The target is a HicA family toxin from a type II toxin-antitoxin system of Weissella: MKVLTHKELKRLLEKRGWYPDPNGTGKGSHTMYVNDDFANKINLQNHSGNVPRGLLTRILKDARLKEVNGKYVEY

The starting binder is a nanobody (VHH) of 117 residues: QVQLVESGGGLVQSGDSLRLSCTASGRLFDLNLVGWYRQAPGKRRELVADILSDGDTGYADSVKGRFTISRDNTKDTVYLQMNSLKPEDTAVYYCNAQARRGRGSYWGKGTQVTVSS

This is the structural model for those sequences.
């Protein structure tokens, strides 16, 4: 699995229609993301640096994304 | 349908500044990631700078410290302030914005920036 920074992960999510919840209650180092196509939310850290592999896997799954041949595809 | 219109390009000398504008036909608040790209003759289009919905910004290494991206939701416009321009910055500059709803994106038609020595 490719390593992503928190900023790169935010870019990936925004390219796939996830955006900061306008009614979000996230504070401090985290922001909640929503997508009009899905009921779940995604909680992202507002840090620099790499996303831990396990967390990245969970976030990609919550976003309905998987890595195939170096590209992100929806499932 | 959202249209993006770039403006502010032109012919300048090395060391000069330019400010590019990208104005959305709809509300900029209804868009997600917005970015500036450029394409020089014979080269691939490359990302120059982008700005996320939360205001977080990113820059290509070649422009860090010289270029600044910003957004003004009251004017539905994203700006690229380009300082200390070099001949290497010569390109057509394109604005791109991701749809907040759905997964499409929109491209402008581009504005030419030419930097002479």
């Amino acid at each position: 699995m490719k390593v992503l920074t928190h900023k790169e992960l935010k870019r990936l999510l925004e390219k796939r229609g996830w955006y900061p919840d306008p009614n979000g209650t996230g504070k401090g180092s985290h922001t909640m993301y929503v997508n009009d196509d899905f009921a779940n939310k995604i909680n992202l850290q507002n840090h620099s640096g790499n996303v831990p592999r396990g967390l990245l896997t969970r976030i990609l799954k919550d976003a309905r994304l998987k890595e195939v041949n170096g590209k992100y595809v929806e499932y | 349908q959202v249209q993006l219109v770039e403006s502010g390009g032109g012919l300048v000398q090395s060391g000069d500044s330019l400010r590019l504008s990208c104005t959305a036909s709809g509300r900029l608040f209804d868009l997600n990631l917005v970015g500036w790209y450029r394409q020089a003759p014979g080269k691939r289009r490359e990302l120059v700078a982008d700005i996320l919905s939360d205001g977080d910004t990113g820059y290509a290494d070649s422009v860090k410290g010289r270029f600044t991206i910003s957004r003004d939701n009251t004017k539905d416009t994203v700006y690229l302030q380009m300082n200390s321009l070099k001949p290497e910055d010569t390109a057509v500059y394109y604005c791109n914005a991701q749809a907040r709803r759905g997964r499409g994106s929109y491209w402008g038609k581009g504005t030419q920036v030419t930097v002479s020595s």

The site on the target includes a charged helical stretch (Lys7, Lys10, Arg11, Glu14, Lys15 and Arg16) and the loop that follows it (Gly17, Trp18, Tyr19 and Pro20). A second loop, from Asn35 to Phe38, and the strand residues Tyr33 and Glu74 complete it. Residues are numbered sequentially along each chain, so nanobody positions do not follow an antibody numbering scheme.

All structures and effects on binding described here come from computation, and none has been measured in an experiment. Each trial alters the working design, meaning the best design so far, and is compared with it. At first this is the starting nanobody, which cannot be placed on the target with confidence.

## Trial 1: L52E

L52E, in the binder's CDR2, is predicted to impair binding. It trades a hydrophobic side chain for a negatively charged one. Neither version has a reliable position on the target, so no particular contact can be blamed, and Leu52 stays.

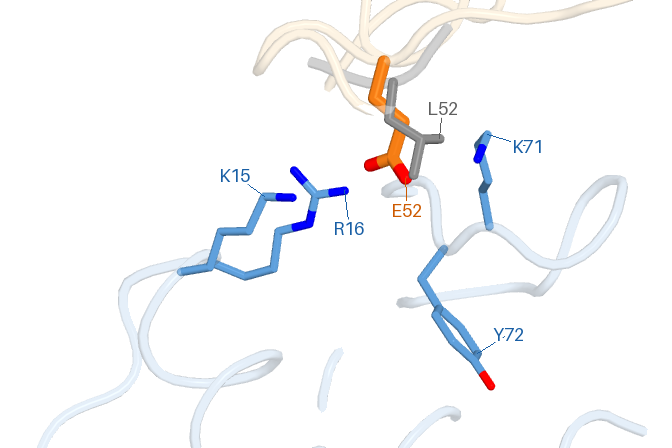
L52E is shown with the old binder laid onto the new pose, the old side chain in gray, the new one in orange, and target Lys15, Arg16, Lys71 and Tyr72 in blue. These views use one predicted model apiece and draw its polar contacts as dashes; the description keeps to bonds found in a majority of the models.

## Trial 2: S53T

With S53T, also in CDR2, predicted affinity is essentially unchanged. Threonine keeps the hydroxyl of serine and adds a methyl group. The binding mode remains uncertain, and the change is not carried forward.

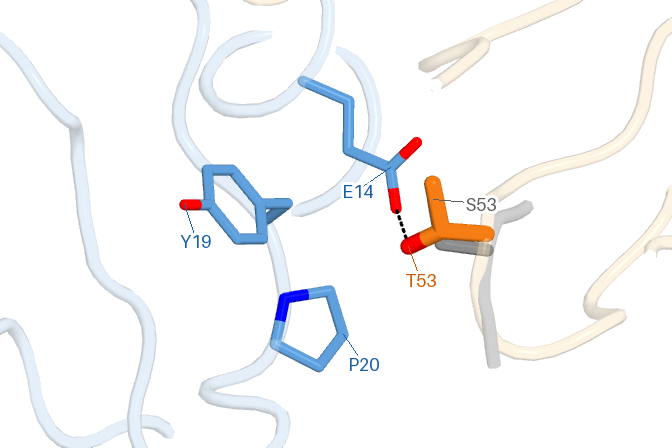
S53T is shown with target Glu14, Tyr19 and Pro20.

## Trial 3: D50S/L52R

The CDR2 pair D50S/L52R underperforms in silico and is dropped. Removing an acid and adding an arginine makes the binder more positive, which may suit a helix rich in lysine and arginine poorly. Without a dependable model of the complex this is conjecture, and the effects of the two changes cannot be separated.

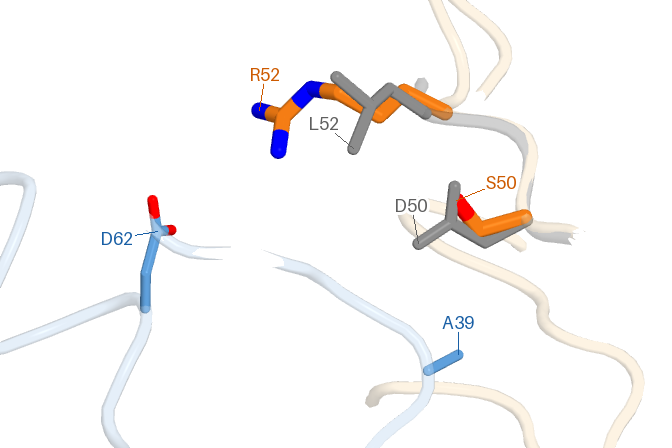
D50S/L52R is shown with target Ala39 and Asp62, the old binder laid onto the new pose.

## Trial 4: Q98L/R100H

Q98L/R100H, in CDR3, is expected to reduce affinity. An amide becomes a hydrocarbon side chain, and a long cation becomes a shorter, mostly neutral ring. There are no trustworthy contacts to show which change matters, and neither is kept.

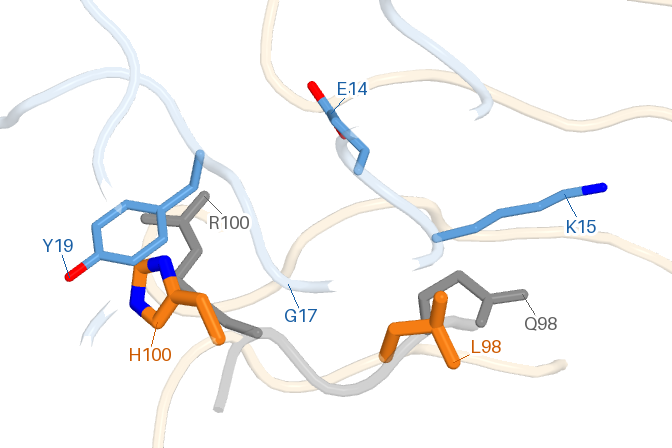
Q98L/R100H appears with target Glu14, Lys15, Gly17 and Tyr19.

## Trial 5: L33G/G58A

With L33G/G58A, predicted affinity decreases. The first change removes a CDR1 side chain and frees the backbone, while the second adds a methyl group in CDR2. The complex is still too uncertain to explain the loss, and the starting nanobody remains the working design.

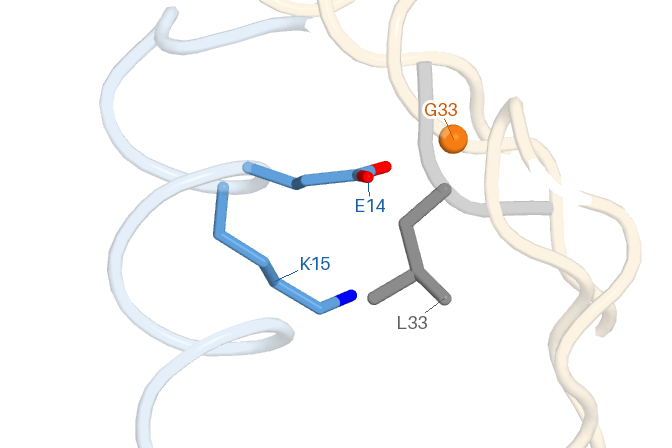
L33G is shown with target Glu14 and Lys15.

## Trial 6: G58F

G58F, in CDR2, outperforms the working design in silico and is carried forward. The nanobody now takes up a well-defined position, with its Phe58 lying against Lys7, Glu8 and Arg11 of the target helix. Charged side chains have hydrocarbon stems, and an aromatic ring can cover these as glycine cannot. That added surface may help settle the binder, though replacing a flexible glycine could also contribute.

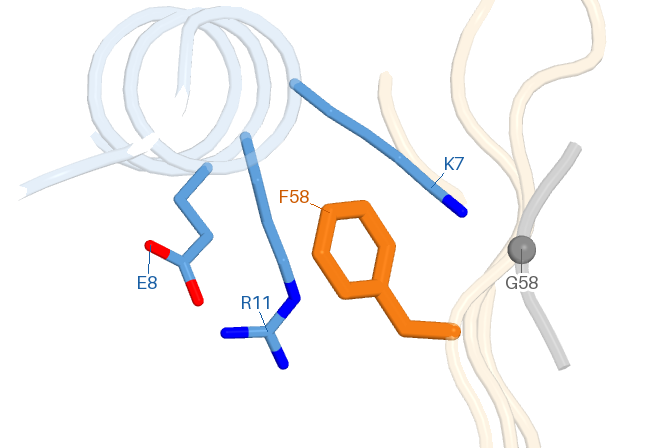
G58F appears with target Lys7, Glu8 and Arg11.

## Trial 7: D50T/G102E

D50T/G102E is predicted to be severely damaging. In the working design, Asp50 in CDR2 forms a salt bridge with target Arg11, while Gly102 in CDR3 makes no lasting contact. The variant can no longer be placed reliably. Loss of the salt bridge is a plausible cause, but glutamate might also disturb the shape of CDR3, and the trial does not distinguish the two. Both changes are discarded.

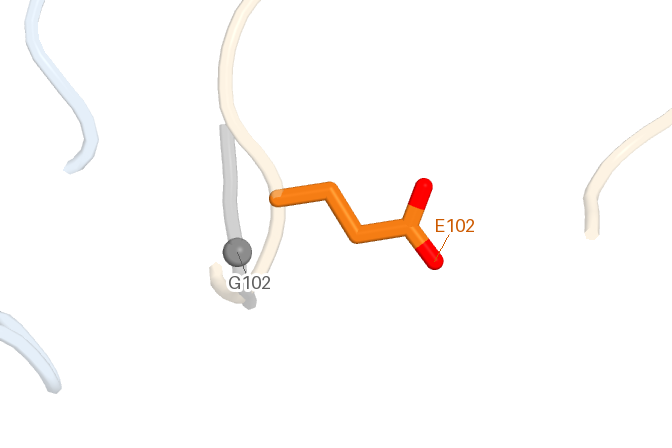
G102E is shown with the variant laid onto the earlier design's pose and no target residue near enough to draw.

## Trial 8: N32R

N32R, in CDR1, is predicted to impair binding. The binder's Asn32 hydrogen-bonds to the backbone of target Glu14 and Trp18 and rests against Glu14. Arginine keeps the bond to Glu14 and touches target Gly17, but gives up the bond to Trp18.

Nearby contacts shift too. Binder Leu33 loses its backbone hydrogen bond to target Glu14, and binder Gln98 and Arg100 lose their packing against target Lys15 and Tyr19, respectively. New packing by binder Leu33, Asp50 and Ser53 apparently does not compensate. The short amide seems a better fit at the end of the helix, and Asn32 stays.

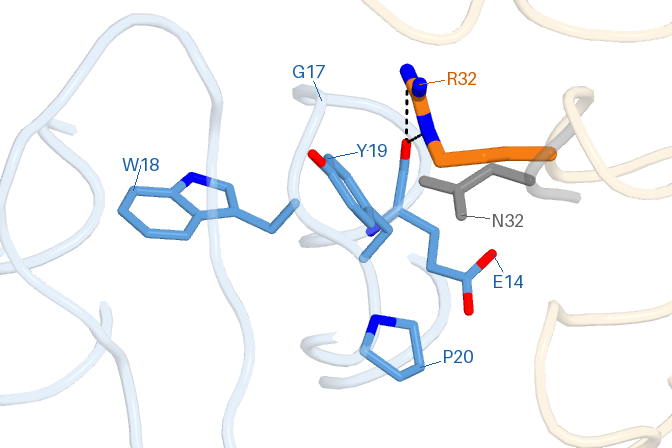
N32R is shown with target Glu14, Gly17, Trp18, Tyr19 and Pro20.

## Trial 9: L33F

L33F, in CDR1, underperforms in silico. The binder's Leu33 sits against target Arg11 and Lys15, one helical turn apart, and its backbone hydrogen-bonds to target Glu14. With phenylalanine the binding mode becomes uncertain. The larger, rigid ring probably fits this spot less well, and leucine is retained.

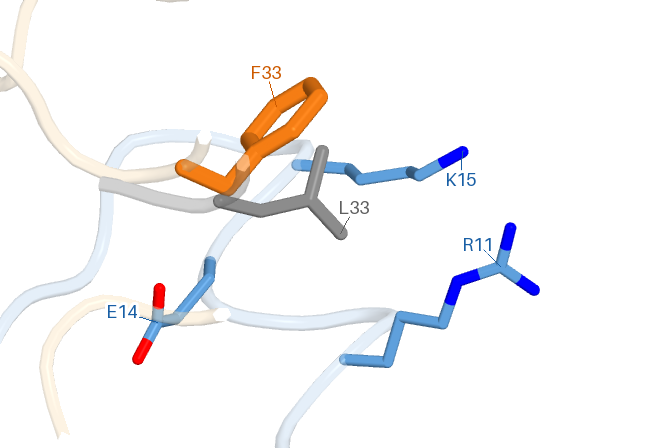
L33F appears with target Arg11, Glu14 and Lys15.

## Trial 10: Q98F

Predicted affinity increases with Q98F, in CDR3. The binder's Gln98 both lies against target Lys15 and hydrogen-bonds to its backbone, whereas phenylalanine keeps only the packing. A gain despite the lost bond suggests that nonpolar contact with the lysine is worth more here. Phe98 joins Phe58 in the working design.

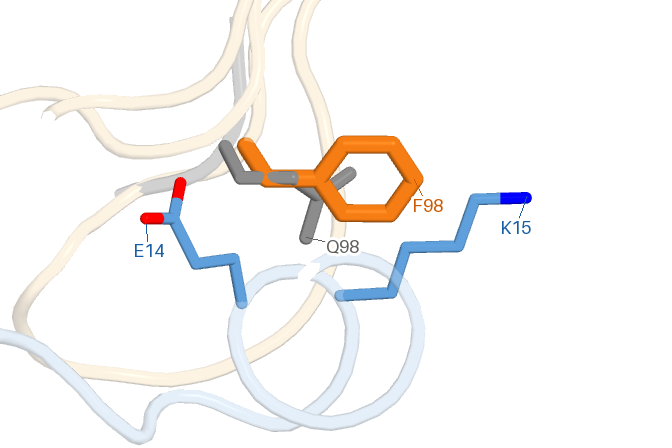
Q98F is shown with target Glu14 and Lys15.

## Trial 11: L33D

L33D is expected to reduce affinity sharply and is not kept. The CDR1 leucine lies against target Arg11 and Lys15, so an acid might look complementary, yet the variant has no dependable placement. Aspartate offers little nonpolar surface, is costly to remove from water and could be repelled by target Glu14. Together with the phenylalanine and glycine variants, this suggests that the position needs both the size and the hydrophobicity of leucine, although glycine was not tried alone.

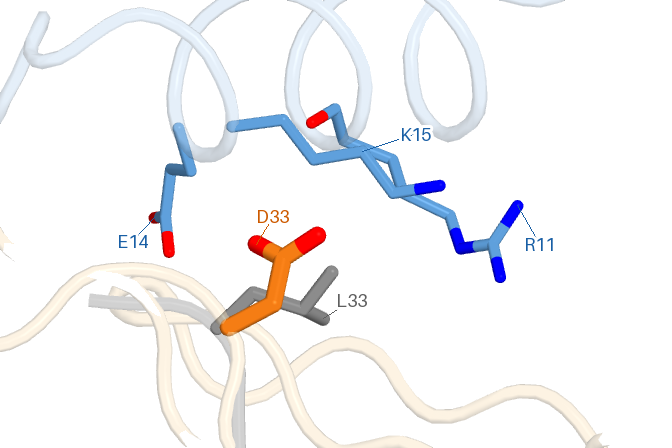
L33D is shown with target Arg11, Glu14 and Lys15, the variant laid onto the earlier design's pose.

## Trial 12: F98N

F98N is predicted to be damaging. Where the CDR3 phenylalanine rests against target Lys15, asparagine only grazes that residue and target Glu14. It is probably too short and polar to cover the lysine's stem, and the working design keeps Phe98.

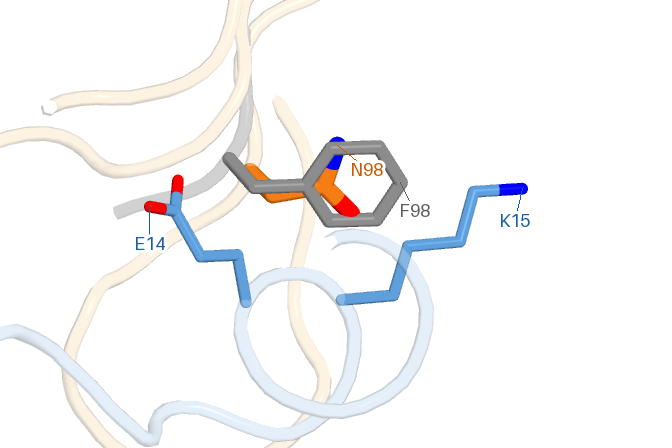
F98N appears with target Glu14 and Lys15.

## Trial 13: F98L

F98L is predicted to be tolerated, with no clear gain or loss. Leucine meets target Lys15 as phenylalanine does, which implies that hydrophobic bulk matters more than aromaticity. It also casts suspicion on R100H in trial 4, though that trial used a different background. Phe98 remains in place.

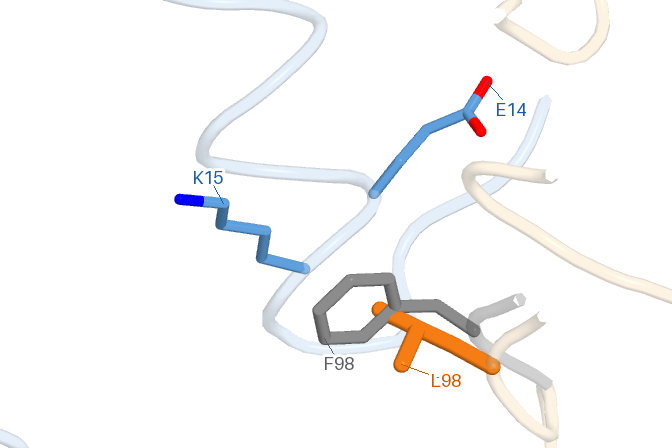
F98L is shown with target Glu14 and Lys15.

## Trial 14: F29S/R101H

F29S/R101H is expected to enhance affinity, and both changes are carried forward. Binder position 29, in CDR1, has no consistent contact with the target as either phenylalanine or serine. In CDR3, Arg101 lies against target Asp36 and forms a salt bridge with it. Histidine stays against Asp36, replaces the salt bridge with a hydrogen bond and adds contact with target Tyr19.

A compact polar ring may suit this spot because it can engage both target loops. However, F29S could act indirectly through the shape of CDR1, so the gain belongs to the pair.

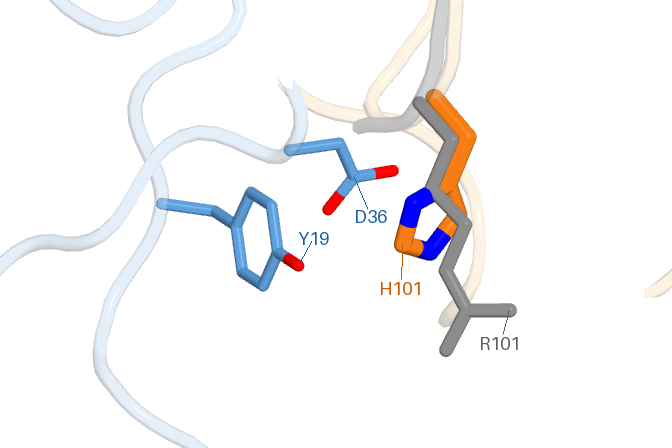
R101H appears with target Tyr19 and Asp36.

## Trial 15: D54T

D54T, in CDR2, leaves predicted affinity about where it was. The binder's Asp54 forms a salt bridge with target Lys10, while threonine merely brushes target Glu14, Pro20 and Tyr33. Binder Asp56 also loses its bridge to Lys10. These charge pairs seem to contribute little overall, perhaps because water solvates the separated charges about as well. The change is not adopted.

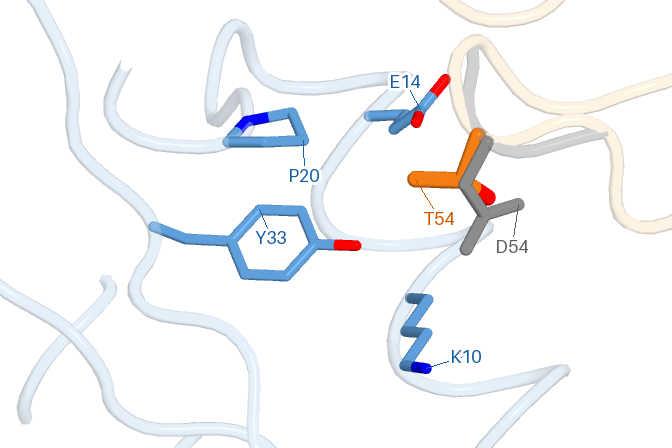
D54T is shown with target Lys10, Glu14, Pro20 and Tyr33.

## Trial 16: F58D

F58D, in CDR2, is predicted to be advantageous and enters the working design. The ring's packing against target Lys7, Glu8 and Arg11 is lost, and aspartate makes only glancing contact with Arg11. The new interactions come from binder Asp56, which leaves target Lys10, forms salt bridges with Lys7 and Arg11, and adds a hydrogen bond from its own backbone to Arg11.

The benefit therefore looks largely indirect. Phenylalanine does better than glycine, but a small acid may let Asp56 reach better partners while adding negative charge near a basic surface.

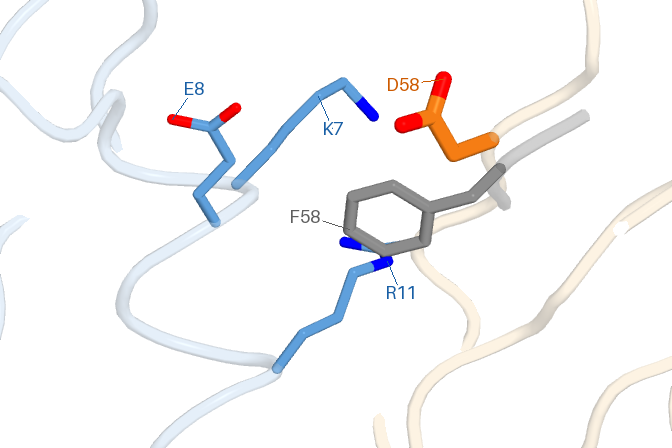
F58D appears with target Lys7, Glu8 and Arg11.

## Trial 17: D58Y

Predicted affinity decreases with D58Y. Like aspartate, tyrosine hardly reaches target Arg11, but binder Asp56 returns to target Lys10 and gives up its bonds to Lys7 and Arg11. This reversal supports the idea that an aromatic ring at binder position 58 keeps Asp56 from its more favorable arrangement. Asp58 is retained.

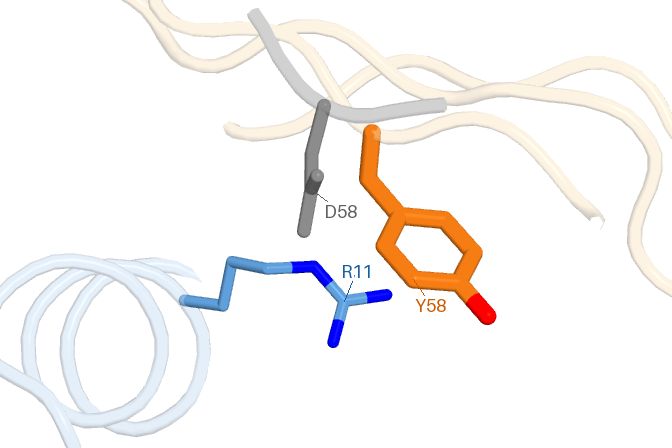
D58Y is shown with target Arg11.

## Trial 18: S53N

S53N, in CDR2, underperforms in silico and is not kept. Serine and asparagine both hydrogen-bond to target Glu14 through backbone and side chain, and asparagine also presses against target Glu14 and Pro20. Elsewhere, binder Asp56 gains a salt bridge with target Lys10, and binder Arg103 gains packing against target Glu74. The contacts do not explain the loss, a reminder that more contacts need not mean higher predicted affinity.

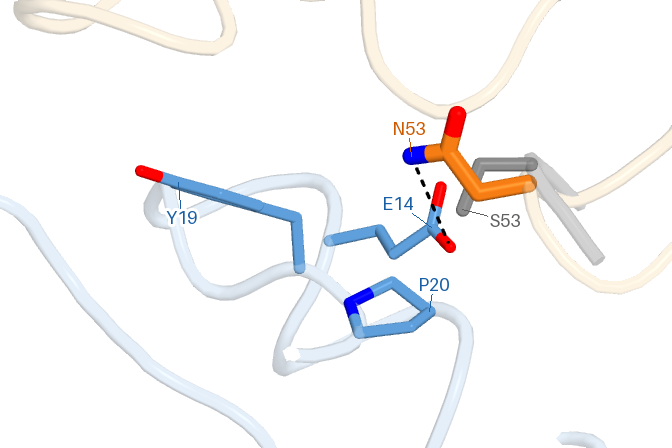
S53N appears with target Glu14, Tyr19 and Pro20.

## The final design

The best design overall is the working design from trial 16, which carries F29S/G58D/Q98F/R101H relative to the start: QVQLVESGGGLVQSGDSLRLSCTASGRLSDLNLVGWYRQAPGKRRELVADILSDGDTDYADSVKGRFTISRDNTKDTVYLQMNSLKPEDTAVYYCNAFARHGRGSYWGKGTQVTVSS

It outperforms the starting nanobody in silico by a wide margin, and its interface is modelled with confidence.

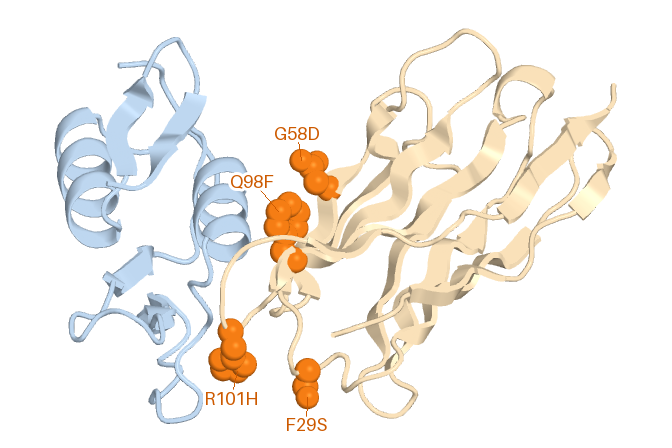
The final complex is shown with the target in pale blue, the binder in pale orange, and the side chains that differ from the start as orange spheres.

## What the target wants from a binder

The predictions favor an acidic CDR2 facing the basic side of the target helix. Binder Asp50 pairs with target Arg11, binder Asp56 bridges target Lys7 and Arg11, and the backbone of binder Thr57 also bonds to Lys7. Aspartate is preferred to an aromatic ring at binder position 58, apparently for its effect on Asp56. Salt bridges to target Lys10, including the one from binder Asp54, appear dispensable.

Although the helix is highly charged, the models also favor hydrophobic side chains against it. Binder Leu33 covers target Arg11 and Lys15, and binder Leu52 lies across target Lys10, Arg11 and Glu14. At binder position 98, either phenylalanine or leucine serves against target Lys15. Around target Glu14, small polar residues do best: binder Asn32 bonds to the target backbone at Glu14 and Trp18, and binder Ser53 bonds to Glu14 itself.

CDR3 reaches the rest of the site. Its Arg100 rests on target Tyr19, and its His101, favored in combination with Ser29, contacts target Tyr19 and Asp36. Binder Arg103, which was never varied, bonds to the backbone of target Arg16 and pairs with target Asp37 and Glu74.

On the binder, the predictions argue against an aromatic or acidic residue at 33, arginine at 32, glutamate at 52, asparagine at 53 and a short polar side chain at 98. Replacing Asp50 or Arg100 also looks risky, though that evidence comes only from paired changes.